Editing an antibody Fv against a DUF6957 domain-containing protein

The target, a DUF6957 domain-containing protein or one domain of it: MSDIHEQVAELFRLDGARIPGFNGDEAKAEAEAILSCRGRRYCVVRDWIIVDVDVPADYRVALTEEGLEPFVLYAEDRVLHSGGTWRKRGYVRTTFSTSKPEPHVFRTRDMTFVLMGQGCRKTASLEVVMAIANRRLV

The starting Fv, with each chain numbered sequentially: VH: QVQLQESGPGLVKPSETLSLTCTVSGFSISGANLHWVRQAPGKGLEWLGVINELLRTNYNTPFTSRLTISVDTSKNQFSLKLSSVTAADTAVYYCARFGLMTADHWGQGTLVTVSS VL: EIVLTQSPDFQSVTPKEKVTITCRASQSVILDLHWYQQKPDQSPKLLIKHASSLLSGIPSRFSGSGSGTDFTLTINSLEAEDAATYYCQQSYNEPLTFGQGTKLEIK

This is the structural model for those sequences.
């Protein structure tokens, strides 16, 4: 098992095959976010990574009971946020998703994300994801 | 054998800075997840903060302006400084190493009394 | 901040009886809830991690259950050495928080 620092570093590298997200300019991406959010809050991101979280079986059952799926989203470039009062630049690090990944949409309980341009899909352990979520490693 | 041992003055005057050191053995402090927890007499456990494997800190909200956690890798030590102390800061202070977000190893604790 | 509320605060118990301690979280912590034992004048000791995983060397009379917001620590046949204060702790989100503690005494 490699060092947890190395696992985090590997997670955030933009290596391997890039996959397509939303194809369009910022105005079209916002329109898609408004339609996709179903009246909820929305965010448009670039340089995104969908992480398949490798969770133990009992943890997966607990997630399902909460209406959650073992995926998280990281993005380095927050393009647009529905609230308008947040910092316009910075990282996005989500909680667990409420659905399986869609081609250019990622959903959490509080937010719908439109994933602009190309991104990556990776796998990480629960340990790594929880350490990042609790700011232990970033 | 993983061990953590707190050291520092047991008595600190009000308004001064409480300063403690945790000396560790049996593991490298580099890349470790290191926390401070305190317990006021007769009260429960209170999480103070962490210095993580990347030397980043996070502090419990009431302490953000007064608390500093730092590490000295050459001495295999990490430290706590809590400024502007009052009687409310009288407690037993524990250092701990966390594994998977749980404190799997604790120091013995050291009582610090804040009194004039 | 996630608040953990334990019940009861204090319980006086007869040896060999079953003891149940609850911990209720103000929001879901999934399975990221852990239990510690602290005997008088000692450091806390981790008993159970991730709701139900008993640490090596902890007697099998200890067990944990629950998920989401409601968790239980059970001691199936209390022994005199189990007189201690018990704390739950969540690791779902920082700041890490502890319950207020449950003190068990022997009658």
């Amino acid at each position: 098992m490699s060092d947890i620092h190395e696992q985090v570093a590997e997670l955030f590298r933009l290596d391997g095959a890039r996959i397509p997200g939303f194809n369009g300019d910022e105005a079209k991406a916002e329109a898609e976010a408004i339609l996709s959010c179903r009246g909820r809050r929305y965010c448009v991101v670039r340089d995104w990574i969908i992480v398949d979280v490798d969770v133990p079986a009992d943890y997966r059952v607990a997630l399902t009971e909460e209406g959650l799926e073992p995926f998280v989203l990281y993005a380095e470039d927050r393009v647009l946020h529905s609230g308008g009062t947040w910092r316009k630049r910075g990282y996005v690090r989500t909680t667990f998703s409420t659905s399986k990944p869609e081609p250019h949409v990622f959903r959490t309980r509080d937010m719908t994300f439109v994933l602009m341009g190309q991104g990556c899909r990776k796998t990480a352990s629960l340990e790594v994801v929880m350490a990042i979520a609790n700011r232990r490693l970033v | 054998q993983v061990q953590l041992q707190e050291s520092g003055p047991g008595l600190v005057k009000p308004s001064e800075t409480l300063s403690l050191t945790c000396t560790v053995s049996g593991f490298s402090i580099s890349g470790a997840n290191l926390h401070w927890v305190r317990q006021a007499p007769g009260k429960g456990l209170e999480w103070l903060g962490v210095i993580n494997e990347l030397l980043r800190t996070n502090y419990n909200t009431p302490f953000t302006s007064r608390l500093t956690i730092s590490v000295d890798t050459s001495k295999n030590q990490f430290s706590l400084k809590l400024s502007s102390v009052t009687a409310a800061d009288t407690a037993v202070y524990y250092c701990a190493r966390f594994g998977l977000m749980t404190a799997d190893h604790w120091g013995q604790g050291t009582l610090v009394t804040v009194s004039s | 901040e996630i608040v953990l509320t334990q019940s009861p605060d204090f319980q006086s118990v007869t040896p060999k009886e079953k003891v149940t301690i609850t911990c209720r979280a103000s929001q879901s912590v999934i399975l990221d809830l852990h239990w510690y034992q602290q005997k008088p004048d000692q450091s806390p000791k981790l008993l159970i991690k991730h709701a139900s995983s008993l640490l090596s060397g902890i007697p099998s009379r200890f067990s944990g259950s629950g998920s989401g917001t409601d968790f239980t620590l059970t001691i199936n046949s209390l022994e005199a050495e189990d007189a201690a204060t018990y704390y739950c702790q969540q690791s779902y989100n920082e700041p890490l928080t502890f319950g207020q503690g449950t003190k068990l005494e022997i009658k």

None of these binders has been made or assayed, so all structures and effects on binding are predictions.

1. Heavy Arg56, in CDR-H2, only grazes target Val138. What does heavy Arg56→Glu do? Result: The edit is expected to hurt, so the starting design stays. The glutamate makes marginal contact with target Arg93. Neither side chain engages the target much, and the contacts do not explain the loss.

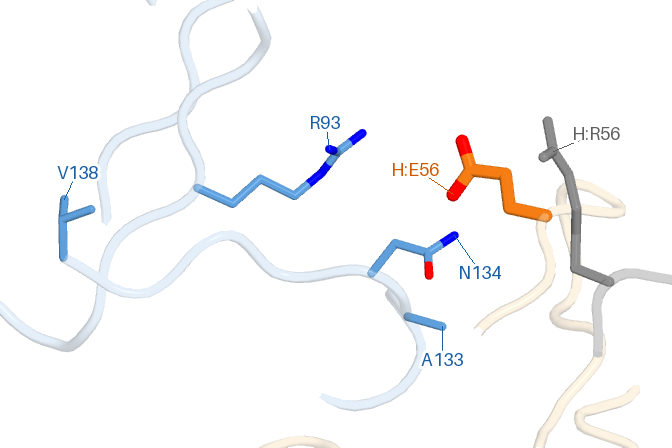
Heavy Arg56→Glu, with the old side chain in gray, the new one in orange, and target Arg93, Ala133, Asn134 and Val138 in blue. Dashes in these pictures mark polar contacts in a single prediction; a bond that most other predictions lack is treated as absent in the text.

2. Heavy Asn58 in CDR-H2 brushes target Asn134 and Arg135, while heavy Leu100 in CDR-H3 rests against target Glu127. How does heavy Asn58→Asp + Leu100→Asp fare? Result: The pair is expected to help and gives the best design so far. Heavy Asp58 meets target Asn134 and forms a salt bridge with target Arg136, while heavy Asp100 has no lasting contact. The new charge pair is the likely benefit, though the edits are not tested separately.

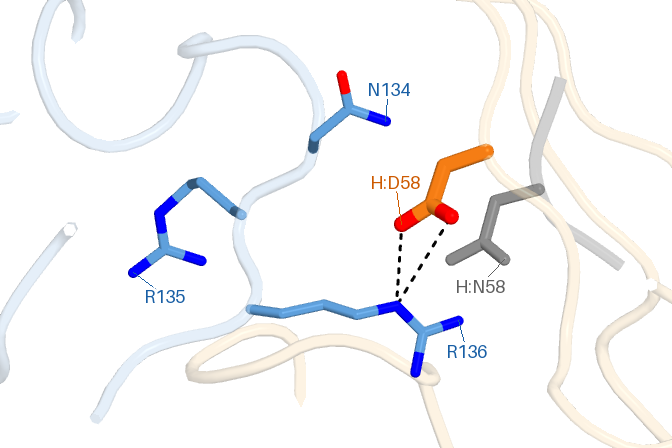
Heavy Asn58→Asp beside target Asn134, Arg135 and Arg136.

3. Light Leu31, in CDR-L1, lies against Asp58, Tyr59 and Ala62 on a target helix. What follows from light Leu31→Arg? Result: It is expected to hurt badly and is dropped. No reliable pose emerges. Despite the nearby acid, this patch probably suits a compact hydrophobic side chain better than a long, charged one.

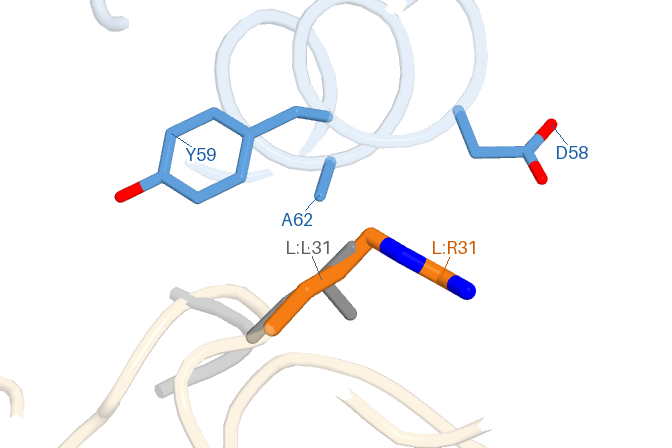
Light Leu31→Arg beside target Asp58, Tyr59 and Ala62.

4. Heavy Ser30 in CDR-H1 has no stable contact, and heavy Tyr59 in CDR-H2 hydrogen-bonds through its backbone to target Arg136. What about heavy Ser30→Arg + Tyr59→His? Result: Together they are expected to hurt greatly, and neither is kept. The complex cannot be placed with confidence. The old contacts offer little explanation, since histidine could make the same backbone bond.

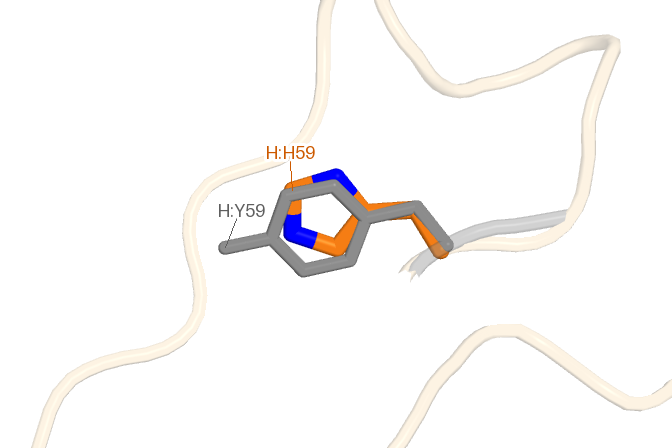
Heavy Tyr59→His laid onto the earlier design's pose, with no target residue near enough to draw.

5. Light Ile30 in CDR-L1 touches target Tyr59 and Leu63. Light Tyr92 in CDR-L3 covers target Thr95, Phe96 and Leu137, and its backbone bonds to target Arg135. What is the effect of light Ile30→Leu + Tyr92→Phe? Result: These edits are expected to hurt severely and are discarded. The binding geometry becomes uncertain. Isoleucine's branching, tyrosine's hydroxyl or both may matter to the fit.

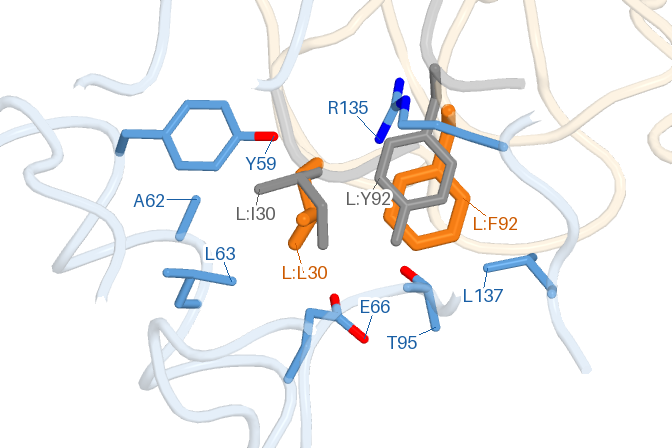
Light Ile30→Leu + Tyr92→Phe among target Tyr59, Leu63, Thr95, Arg135 and Leu137.

6. Heavy Asn52 in CDR-H2 sits against target Ala133, and heavy Asp58 touches target Asn134 and pairs with target Arg136. How does heavy Asn52→Val + Asp58→Asn compare? Result: The combination is expected to hurt, so the round 2 design stands. The pose shifts, and neither new residue holds a contact. Neutralizing the aspartate removes the salt bridge, a plausible cause, though the valine may contribute.

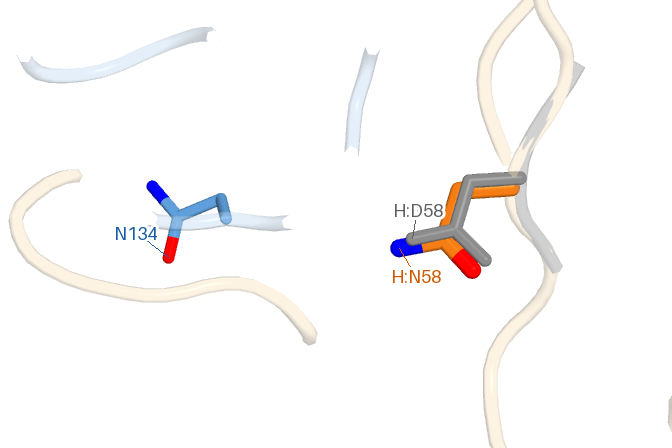
Heavy Asp58→Asn near target Asn134, with the old binder laid onto the new pose.

7. Light Ile30 contacts target Tyr59 and Leu63, and light Leu31 contacts target Asp58, Tyr59 and Ala62. What happens with light Ile30→Phe + Leu31→Ile? Result: The pair is expected to hurt a great deal and is set aside. No dependable pose is found. Both new residues are hydrophobic, which suggests that this helix also demands a particular size and shape.

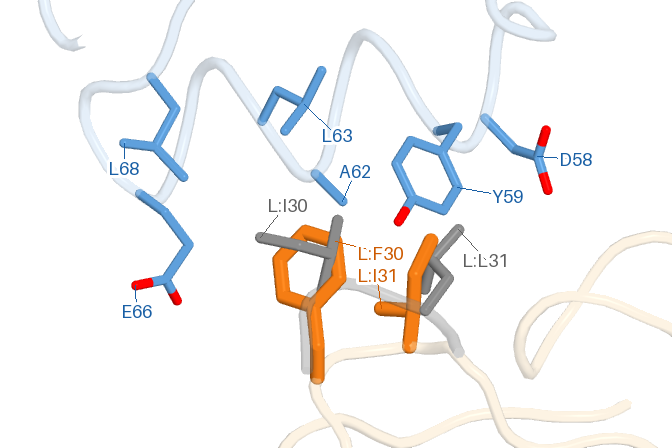
Light Ile30→Phe + Leu31→Ile with target Asp58, Tyr59, Ala62, Leu63 and Leu68.

8. Heavy Glu53 in CDR-H2 bonds through its backbone to target His5, and light Pro95 in CDR-L3 just reaches target Arg136. What comes of heavy Glu53→His + light Pro95→Gln? Result: Expected to hurt sharply, both edits are dropped. The binder has no convincing placement. Losing proline's rigidity may loosen CDR-L3, but the histidine could also be responsible.

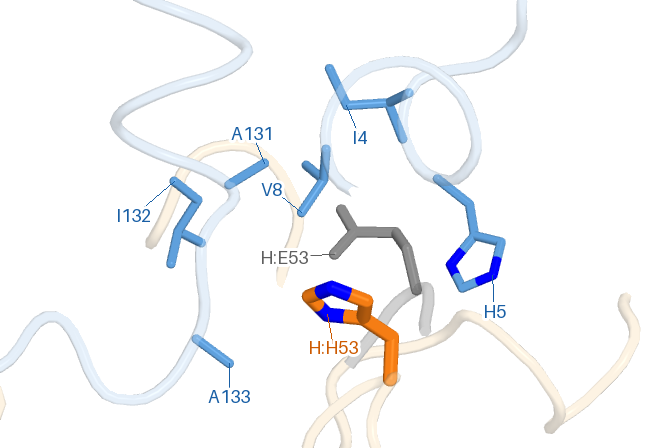
Heavy Glu53→His near target His5, Val8, Ala131 and Ala133.

9. Light Asp32 in CDR-L1 touches and hydrogen-bonds to target Tyr59, while the backbone of light Ser91 in CDR-L3 bonds to target Arg135. How does light Asp32→Glu + Ser91→Asp do? Result: It is expected to hurt heavily, leaving the round 2 design in place. The pose is too uncertain to read. Lengthening one acid and adding another might crowd the interface or bury unpaired charge.

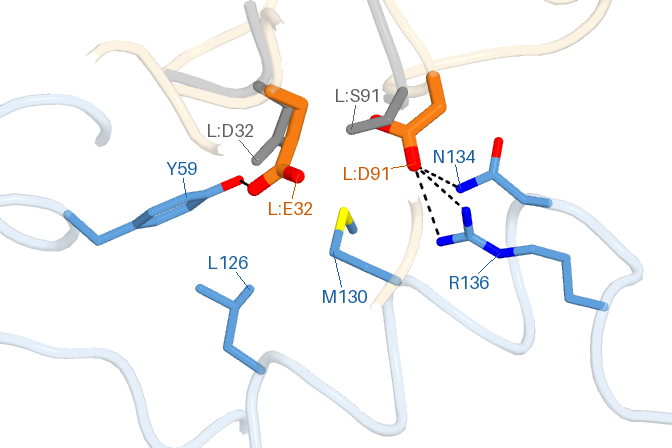
Light Asp32→Glu + Ser91→Asp with target Tyr59, Met130, Asn134 and Arg136.

10. Heavy Glu53 still has its backbone bond to target His5, and light Asp32 its contact with target Tyr59. What does heavy Glu53→Tyr + light Asp32→Gln bring? Result: The edits are expected to help, and both join the best design so far. Heavy Tyr53 lies against target His5 and Ala133. Light Gln32 keeps the hydrogen bond to target Tyr59 and now rests on target Met130. Neutral side chains may suit these largely uncharged surfaces better than acids do, though either edit could supply the gain.

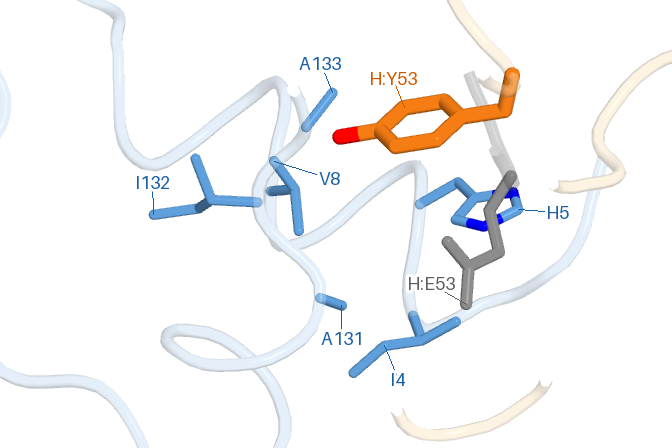
Heavy Glu53→Tyr near target His5, Val8, Ala131 and Ala133.

11. Heavy Arg56 sits near another positive charge, target Arg93. Light Tyr92 touches target Thr95 and bonds through its backbone to target Arg135. What about heavy Arg56→Lys + light Tyr92→Asp? Result: This pair is expected to hurt badly and is not kept. No trustworthy pose results. Lysine preserves the charge, so replacing an aromatic ring with a small acid is the likelier cause, though it is not isolated.

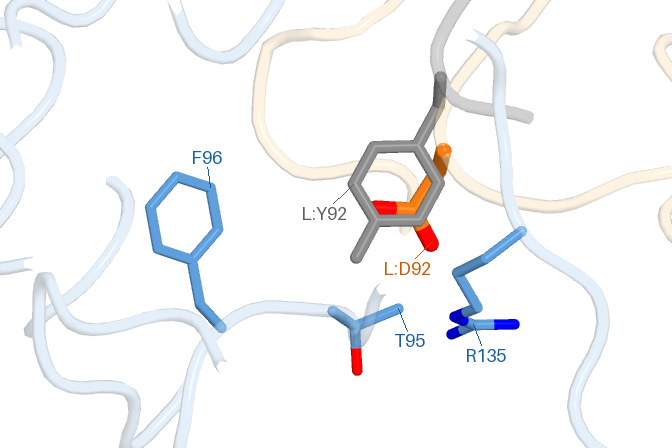
Light Tyr92→Asp beside target Thr95, Phe96 and Arg135.

12. Heavy Asn52 touches target Ala133 and hydrogen-bonds to target Asn134, while heavy Tyr53 meets target His5 and Ala133. How does heavy Asn52→Tyr + Tyr53→Leu turn out? Result: Moving the ring one position is expected to hurt, and the round 10 design stays. Heavy Tyr52 contacts target Ile132 and Ala133, and heavy Leu53 contacts target His5 and Val8. The pose shifts, however, and heavy Asp58 and Tyr59 lose their bonds to target Arg136. Such losses seem to outweigh the gains, including a salt bridge from heavy Arg56 to target Glu76.

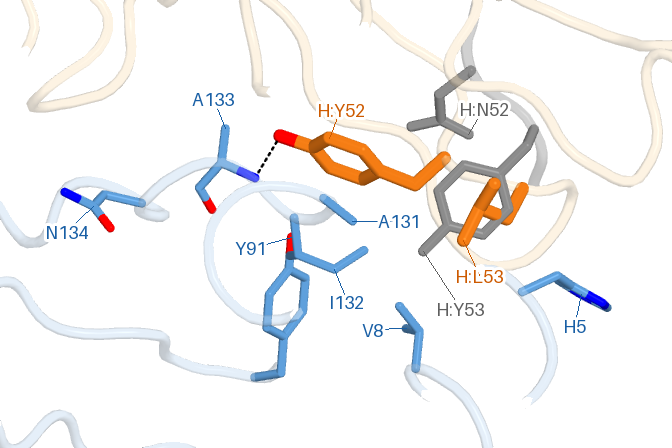
Heavy Asn52→Tyr + Tyr53→Leu among target His5, Val8, Ile132, Ala133 and Asn134.

13. Heavy Tyr53 rests on target His5 and Ala133, and heavy Asp58 pairs with target Arg136. What follows from heavy Tyr53→Trp + Asp58→Ala? Result: Both are discarded, as together they are expected to hurt greatly. In a shifted pose, the tryptophan reaches target His5, Val8 and Ala131, while the alanine holds no contact. The missing salt bridge echoes round 6, and the larger ring may also displace the loop.

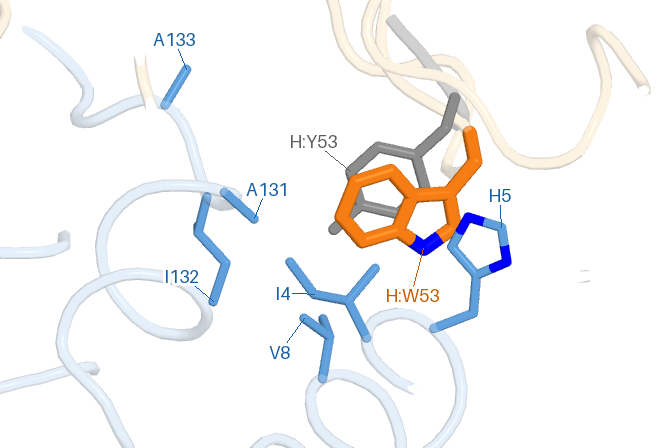
Heavy Tyr53→Trp near target His5, Val8, Ala131 and Ala133.

14. Heavy Arg56 remains close to target Arg93, and light Leu31 spans target Asp58, Tyr59 and Ala62. What does heavy Arg56→Gln + light Leu31→Val do? Result: The edits are expected to hurt and are dropped. Heavy Gln56 hydrogen-bonds to target Asn134, but heavy Asn52 and Thr57 lose their bonds to that residue. The shorter light Val31 reaches only target Tyr59. Relief from charge repulsion apparently does not repay these losses.

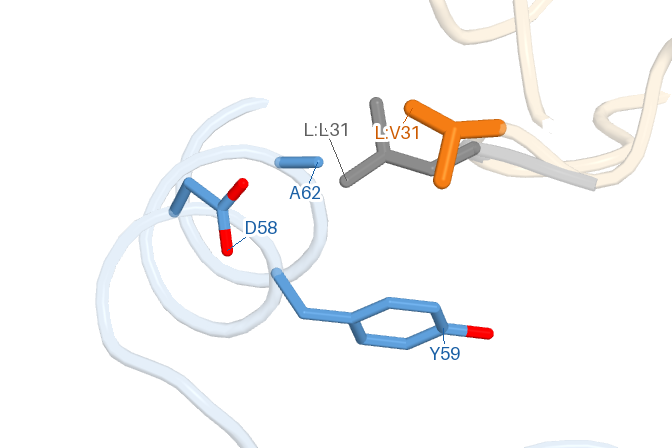
Light Leu31→Val beside target Asp58, Tyr59 and Ala62.

15. Heavy Met101, in CDR-H3, makes only glancing contact with target Met130. How does heavy Met101→Asn fare? Result: This edit is expected to help and is carried forward. The asparagine hydrogen-bonds to the backbone of target Met130. Light Tyr92 gains contact with target Phe96 and Met130, and light Glu94 bonds to the backbone of target Arg135, although heavy Asn52 loses its contacts. A smaller, polar side chain probably satisfies an exposed backbone group while letting CDR-L3 settle closer.

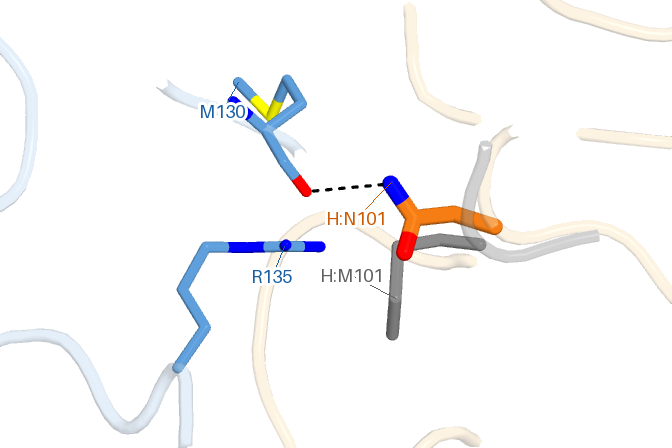
Heavy Met101→Asn beside target Met130 and Arg135.

16. In CDR-L3, light Tyr92 covers target Thr95, Phe96, Met130 and Leu137, and light Glu94 lies along target Asn134 and Arg135. Both hydrogen-bond to that arginine. What is the effect of light Tyr92→Val + Glu94→Trp? Result: The pair is expected to hurt severely and is rejected. The valine only skims target Leu137. The tryptophan touches target Asn134, Arg135 and Arg136, but both positions lose their hydrogen bonds. Added bulk at one site seems unable to replace those bonds and the tyrosine's packing.

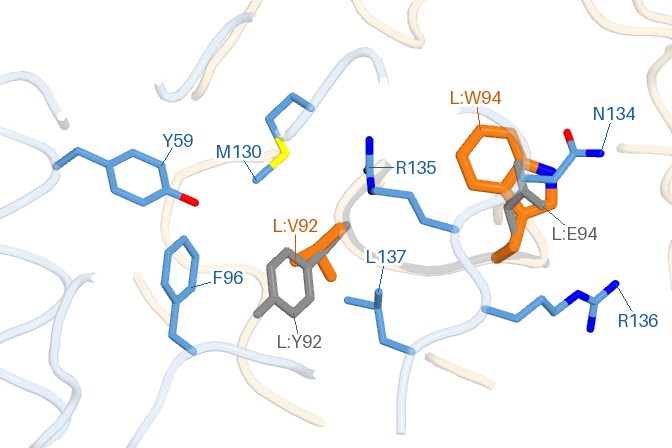
Light Tyr92→Val + Glu94→Trp among target Phe96, Met130, Asn134, Arg135, Arg136 and Leu137.

The best design overall comes from round 15 and carries heavy Glu53→Tyr + Asn58→Asp + Leu100→Asp + Met101→Asn with light Asp32→Gln. Together these edits are expected to help greatly relative to the start, and the interface is predicted with confidence.

Its sequence: VH: QVQLQESGPGLVKPSETLSLTCTVSGFSISGANLHWVRQAPGKGLEWLGVINYLLRTDYNTPFTSRLTISVDTSKNQFSLKLSSVTAADTAVYYCARFGDNTADHWGQGTLVTVSS VL: EIVLTQSPDFQSVTPKEKVTITCRASQSVILQLHWYQQKPDQSPKLLIKHASSLLSGIPSRFSGSGSGTDFTLTINSLEAEDAATYYCQQSYNEPLTFGQGTKLEIK

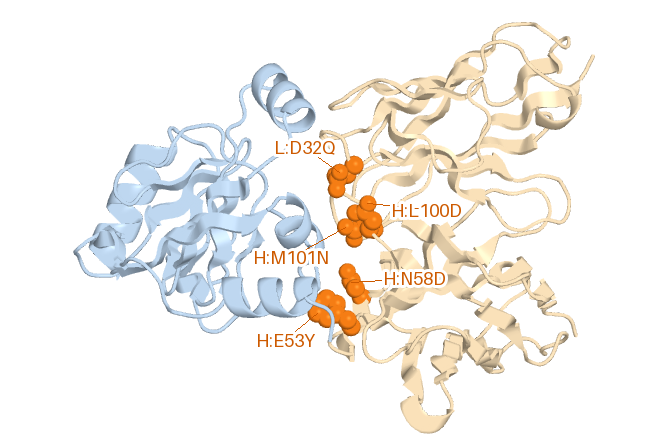
The final complex, with the target in pale blue, the binder in pale orange and the side chains that differ from the start as orange spheres.

The predictions favor a binder that grips the target loop from Asn134 to Leu137. This calls for an aspartate at heavy 58 opposite target Arg136, supported by hydrogen bonds, many through the backbone, from heavy Tyr59 and light Ser91 to Glu94. They also favor a small amide at heavy 101 for the backbone of target Met130, the only gain traced to a single edit. Tyrosine at heavy 53 against target His5 and glutamine at light 32 against target Met130 are favored as a pair.

For nonpolar packing, the predictions prefer light Ile30 and Leu31 on the helix around target Tyr59, and light Tyr92 across target Thr95, Phe96, Met130 and Leu137. They argue directly against arginine at light 31 and glutamate at heavy 56. Paired edits further suggest avoiding loss of the salt bridge to target Arg136, and any reshaping of those light-chain packing residues, even with close chemical relatives.